Reshaping a nanobody against a leucine-rich repeat protein

A binder for this surface has to satisfy two kinds of chemistry at once. Greasy leucine, isoleucine and phenylalanine side chains call for nonpolar partners, while close by lie threonines, glutamines, acidic groups and exposed strand backbone that need hydrogen bonds or opposite charge. The target is a leucine-rich repeat (LRR) protein from the FCB group of bacteria, and the binder is a nanobody. Everything here, structures and outcomes alike, was computed by a model and never measured, so whether any design really binds is unknown.

Target sequence: MRNKLLILSCFLSISFWAQNTYVPDDNFEQALIDLGYDNVLDDYVLTSNITNVTSLQISNKGIQDLTGIESFTSLQQLFYIIMY
Starting nanobody: QVQLQESGGGLVQAGGSLRLSCAASGSISSILFMGWYRQAPGKEREQVAGISSRGKIRYADSVKGRFTISRDNDTVYLQMNSLKPEDTAVYYCAALAYDSSSSDTARWYWGQGTQVTVSS

Residues are counted straight along each chain, not by an antibody numbering scheme. In the starting model, the nanobody's third loop (CDR3) ran beside the target strand Q77, L78 and F79. Binder A106 paired backbone to backbone with target L78, and binder L96 sat against I69 and L78. Around that core, binder K56 and R58 formed salt bridges with target D65 and E70, and binder W108 covered E70, T73 and L75.

Round 1 combined S29K and L96H. S29, in CDR1, had no steady contact with the target, whereas L96, in CDR3, lay against target I69 and L78. Predicted affinity decreased sharply, and the starting design remained the best design so far. The model found no reliable placement for either new residue. Histidine is more polar than leucine and probably suits that greasy pair less well, but S29K came along too, so the blame can't be assigned.

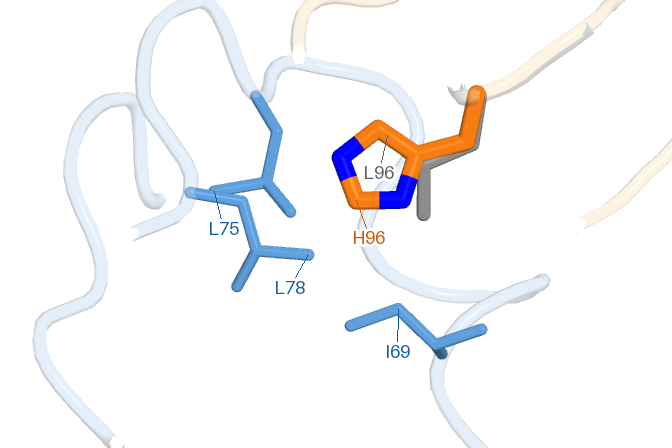
Close-up of L96H near target I69, L75 and L78, laid onto the earlier design's pose, with the old side chain gray, the new one orange and the target blue. Only one of the repeated predictions is pictured each time, with dashes for its possible hydrogen bonds; a bond that most other predictions lack is treated as absent in the text.

Round 2 made four swaps: R54H in CDR2, and L96R, T105V and A106V in CDR3. The R54 side chain had hydrogen-bonded to the backbone of target Q64. L96 touched I69 and L78, T105 lay along Q77, L78 and F79, and A106 made its backbone pairing with L78. Again there was a large decrease in predicted affinity, and the design was not carried forward. No dependable contacts could be read for the new residues. A charged arginine facing I69 and L78 is a plausible culprit, though four changes at once leave that open.

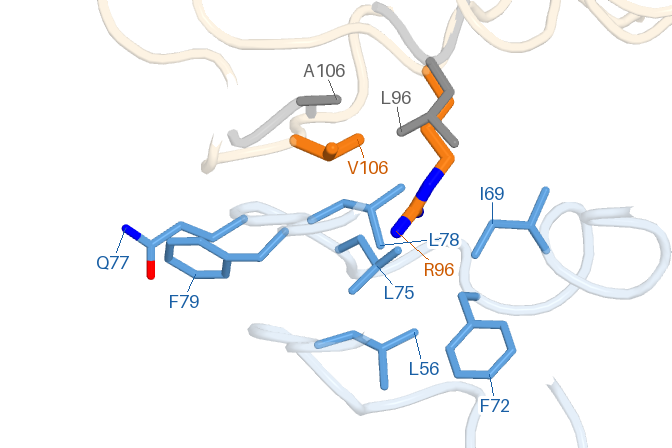
Close-up of L96R and A106V around target I69, L78 and F79, with the variant laid onto the earlier design's pose.

Round 3 tested a single swap, A106F, at the CDR3 position whose backbone paired with target L78 and whose small side chain rested on the same residue. Predicted affinity decreased plainly, so alanine stayed. The model could not place the phenylalanine with confidence. The likeliest reason is size, since a large ring replaced a single methyl group right beside the strand.

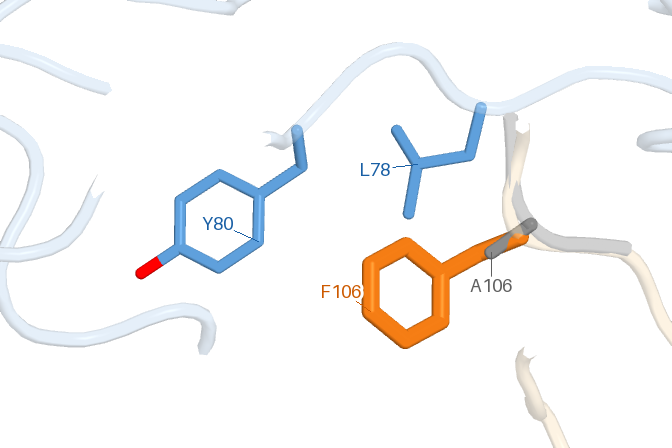
Close-up of A106F beside target L78 and Y80.

Round 4 was F33N, in CDR1. The phenylalanine had rested against target E70. Predicted affinity was essentially unchanged, and the best design so far kept its phenylalanine. N33 only grazed I69 and E70, while binder W108 picked up a backbone pairing with target L75. Perhaps little was lost because an aromatic ring gains little from an acidic neighbor.

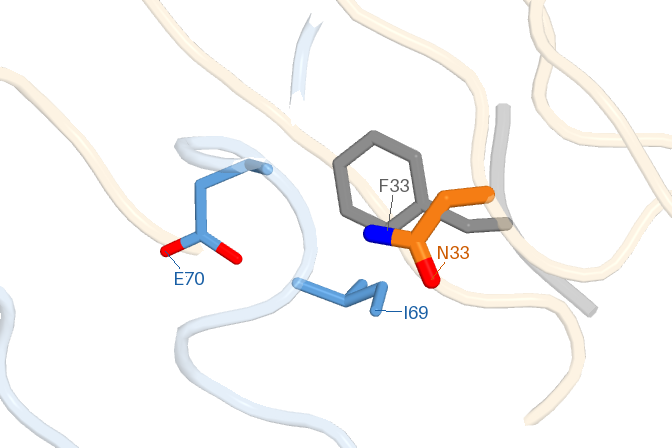
Close-up of F33N near target I69 and E70.

Round 5 brought together K56L in CDR2 with L96F, Y98M and R107Y in CDR3. K56 held a salt bridge to target D65, L96 covered I69 and L78, Y98 skimmed L78, Y80 and I81, and R107 lay against Q76. Predicted affinity fell heavily, and nothing was kept. None of the four new side chains had a trustworthy position. Leucine cannot replace lysine's charge opposite D65, which may have contributed, but the swaps were never separated.

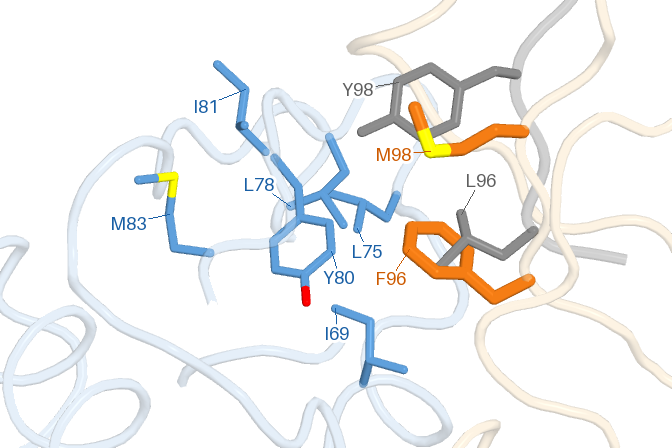
Close-up of L96F and Y98M among target I69, L78, Y80 and I81.

Round 6 changed one residue, W108L, near the end of CDR3. The tryptophan had covered target E70, T73 and L75, and its side chain had hydrogen-bonded to the backbone of F72. Predicted affinity increased, making this the new best design so far. The whole pose shifted: L108 now paired backbone to backbone with Q76 and lay against it, L32 moved from Y80 to L66, and the Y37 side chain switched its hydrogen bond from the backbone of E70 to that of T73. Leucine's smaller bulk may have allowed the nanobody to resettle.

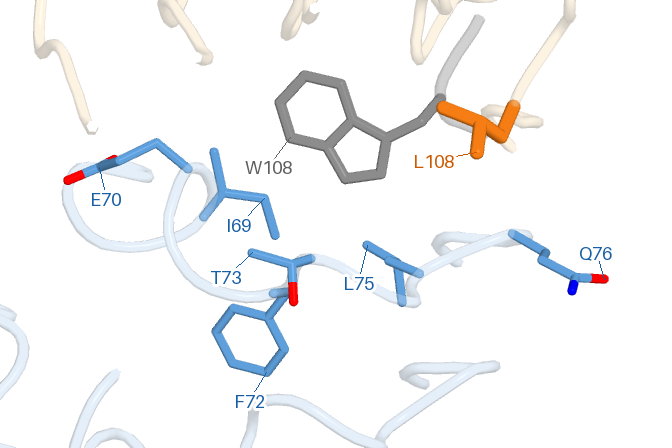
Close-up of W108L around target E70, F72, T73, L75 and Q76.

Round 7 paired R54Q in CDR2 with S103N in CDR3. In the shifted pose, R54 made a salt bridge with target D65, and S103 paired backbone to backbone with I82. Predicted affinity increased again, and both swaps were carried forward. Q54 kept a hydrogen bond to D65. N103 kept the backbone pairing, added a side-chain hydrogen bond to the backbone of I82, and touched I82 and Y84. Asparagine's polar amide probably suits exposed backbone, but the two swaps share the credit.

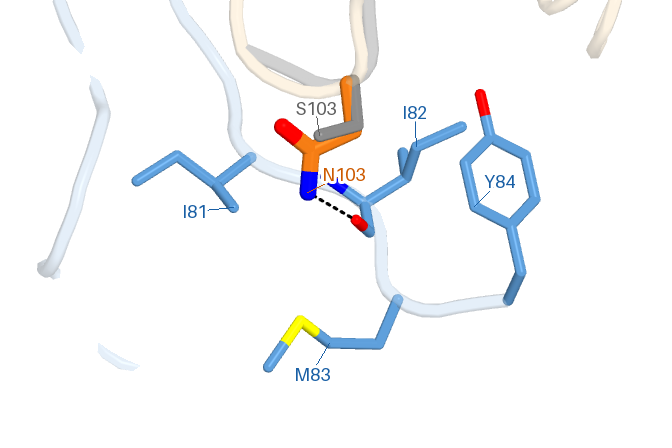
Close-up of S103N near target I82 and Y84.

Round 8 joined R58H in CDR2 to D104R in CDR3. R58 now lay across target E70, S71 and T73, while D104 paired backbone to backbone with Y80. Predicted affinity dropped sharply, and the best design so far was retained. H58 merely brushed E70, and although R104 kept its backbone pairing, S29 lost its contacts with Y84. Histidine is shorter than arginine and carries less positive charge, a likely handicap beside an acidic residue, but this pair alone could not show which swap did the harm.

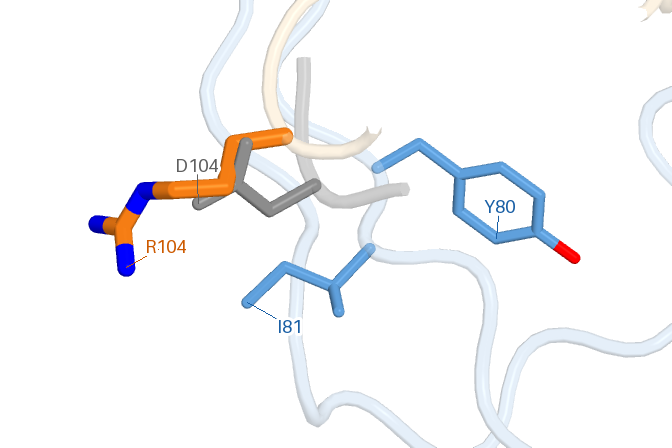
Close-up of D104R beside target Y80 and I81.

Round 9 put R58H together with T105V. R58 had the same E70, S71 and T73 contacts as before, and T105 touched target Q77 and F79. Predicted affinity decreased, though less severely, and neither swap was kept. H58 held on to E70 but lost S71 and T73. V105 still touched Q77 and F79, while the hydrogen bond from R107 to Q77 disappeared. The shorter reach of histidine could again be the reason.

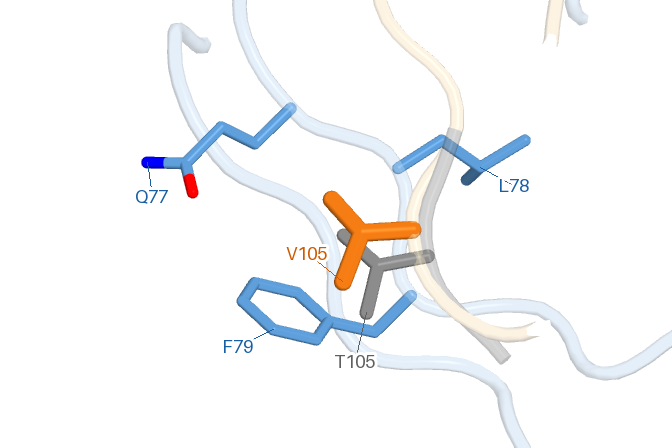
Close-up of T105V along target Q77, L78 and F79, from the round that also carried R58H.

Round 10 took T105V by itself, on the same best design so far, with T105 again lying against target Q77 and F79. Predicted affinity stayed about level, and threonine was retained. V105 kept F79 but not Q77, and N103 no longer touched Y84. Valine and threonine are similar in size, which may be why the change mattered so little. The result also makes R58H the main suspect for the decrease in round 9.

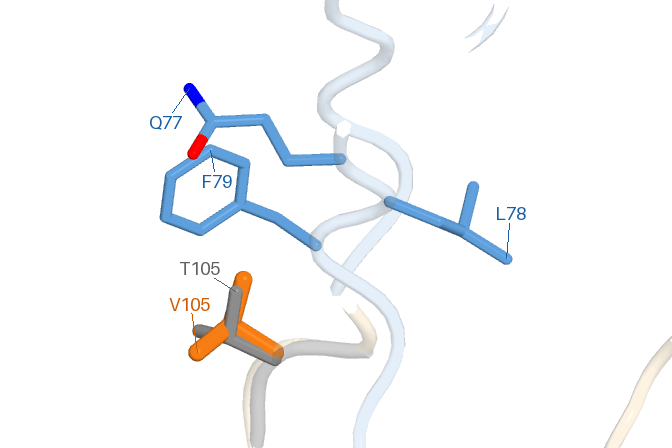
Close-up of T105V as a lone swap, beside target Q77, L78 and F79.

Round 11 was the single swap L32F in CDR1, where the leucine lay against target L66. Predicted affinity decreased greatly, so the leucine remained. The model gave no firm placement for F32, and its contacts cannot be read. Both residues are nonpolar, so the added bulk of the ring is the more likely problem.

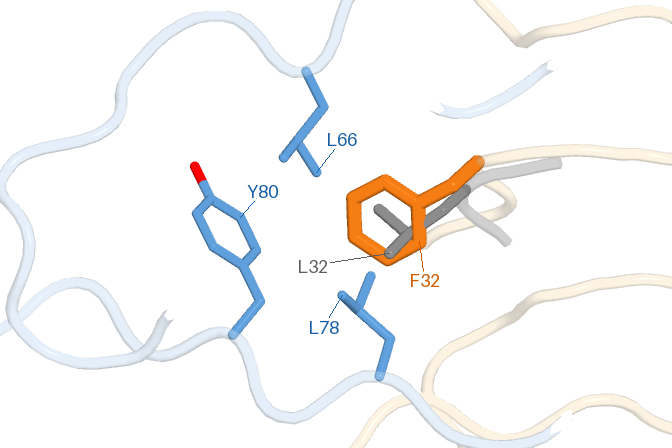
Close-up of L32F near target L66, L78 and Y80.

Round 12 combined F33R in CDR1 with N103D, A106V and R107K in CDR3. F33 rested on target E70. N103 bonded to the backbone of I82 and touched Y84, A106 paired with the backbone of L78, and the R107 side chain hydrogen-bonded to Q77. The outcome was a steep decrease in predicted affinity, with nothing carried forward. No reliable position emerged for any of the new residues, so the contacts don't explain the result, and no one swap can be singled out.

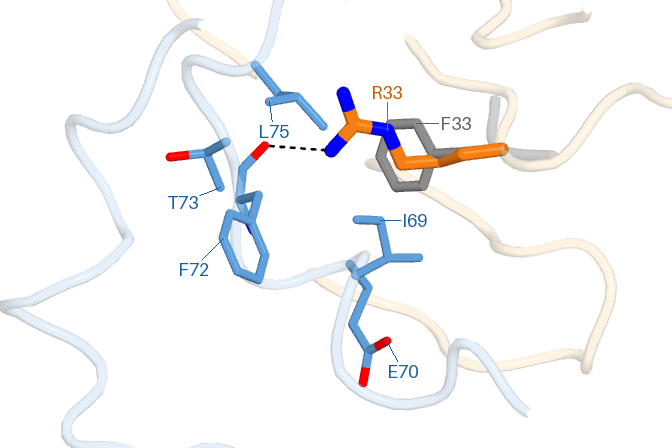
Close-up of F33R near target I69, E70 and T73.

Round 13 made four swaps: L32V and F33L in CDR1, D104R and R107T in CDR3. L32 touched target L66, F33 touched E70, D104 paired with the backbone of Y80, and R107 hydrogen-bonded to Q77. Predicted affinity increased, and all four became part of the best design so far. V32 now lay against I69 and L78, and L33 against I69 and E70. R104 kept its backbone pairing and also covered I81, while T107 only grazed Q76. Two compact nonpolar side chains meeting I69 is a sensible match, although the gain belongs to the group.

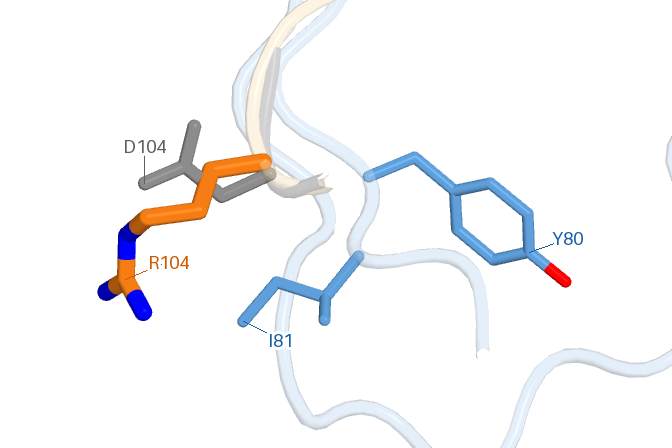
Close-up of D104R beside target Y80 and I81, from the round that also changed positions 32, 33 and 107.

Round 14 changed four CDR3 residues: Y98H, S102A, N103D and L108N. The Y98 side chain hydrogen-bonded to the backbone of target Y80 and covered I82. S102 used its own backbone to bond with Y84, N103 held I82 and Y84, and L108 paired with Q76. Predicted affinity decreased sharply, and the previous design stood. H98 kept its hydrogen bond but lost I82, A102 and D103 lost their steady contacts, and N108 kept those of L108. The losses at 102 and 103 fit the decrease, but the cause can't be pinned to one swap.

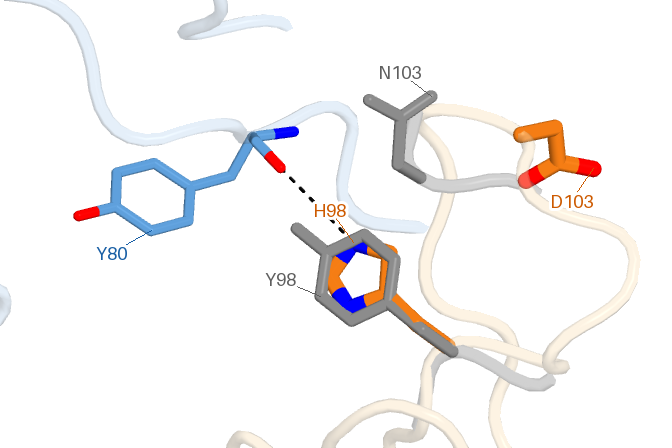
Close-up of N103D and Y98H near target Y80, with the old binder laid onto the new pose.

Round 15 paired S30R in CDR1 with N103D. S30 scarcely met target I82, whereas N103 bonded to that residue's backbone through both its own backbone and its side chain, and also touched Y84. Predicted affinity decreased, and neither swap was adopted. R30 gained contact with I82. D103 kept the backbone pairing but lost the side-chain hydrogen bond and Y84. Replacing a neutral amide with a negative charge may explain that loss, though S30R could also have played a part.

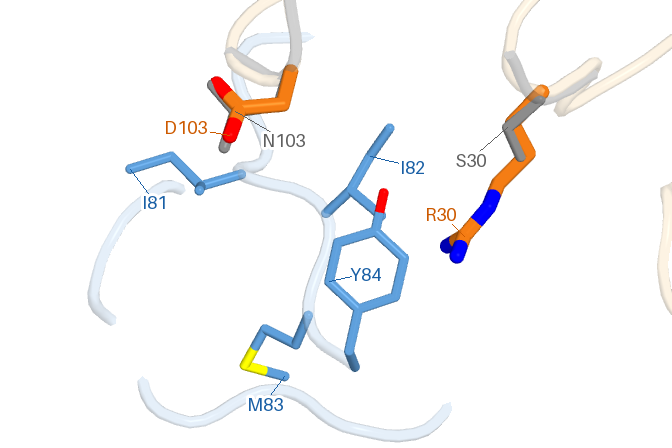
Close-up of N103D and S30R around target I82 and Y84.

Round 16 combined S102Y with R104V in CDR3. S102 made its backbone hydrogen bond to target Y84, and R104 paired with the backbone of Y80 while covering I81. Predicted affinity decreased, so both original residues stayed. Y102 had no steady contact, and V104 kept the backbone pairing but lost I81. Valine's shorter side chain probably accounts for the lost I81 contact, but the share of each swap in the decrease is unknown.

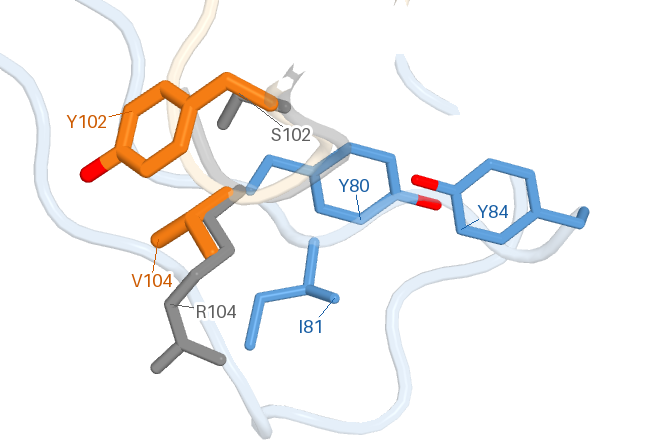
Close-up of R104V and S102Y near target Y80, I81 and Y84.

The overall best was therefore the design from round 13, which carries L32V, F33L, R54Q, S103N, D104R, R107T and W108L. Its predicted affinity was far higher than that of the starting nanobody, and the model was confident of its interface.

Final nanobody: QVQLQESGGGLVQAGGSLRLSCAASGSISSIVLMGWYRQAPGKEREQVAGISSQGKIRYADSVKGRFTISRDNDTVYLQMNSLKPEDTAVYYCAALAYDSSSNRTATLYWGQGTQVTVSS

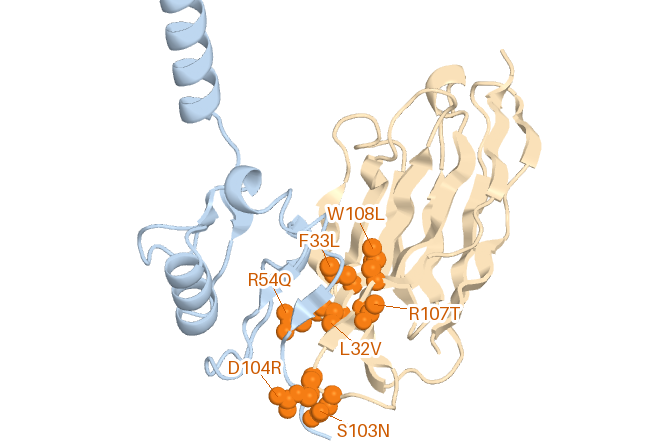
The whole final complex, with the target pale blue, the binder pale orange and the side chains that differ from the start shown as orange spheres.

What the predictions favor is a CDR3 that runs along the target strand and its continuation, with binder residues 103, 104, 106 and 108 pairing with the backbones of target I82, Y80, L78 and Q76. Position 106 wants a small side chain: phenylalanine alone lowered predicted affinity, and valine appeared only in groups that failed. At 103, asparagine looks best, since aspartate fared badly three times, though always in company. At 108, leucine clearly improved on tryptophan, while asparagine kept the contacts but sat in a failing group.

Target I69, L75 and L78 call for compact nonpolar partners. Leucine at 96 was never improved upon, though histidine, arginine and phenylalanine were tried there only alongside other swaps. At 32, valine belonged to a successful group, whereas phenylalanine alone was strongly unfavorable. Position 33 accepted asparagine with little change and leucine within that same successful group; arginine appeared only in a failure.

Around the edge, polar and charged side chains have their place. Arginine at 58 seems worth keeping near E70, because histidine accompanied two decreases and T105V, its partner in one, was nearly neutral alone. Glutamine at 54 can hydrogen-bond to D65. Arginine at 104 can cover I81, with its benefit less certain because it was never tested alone. Serine at 102 also seems worth keeping, as both replacements lost the bond to Y84, again in mixed rounds. The main things to avoid are bulky rings at 32 and 106 and, more tentatively, a negative charge at 103.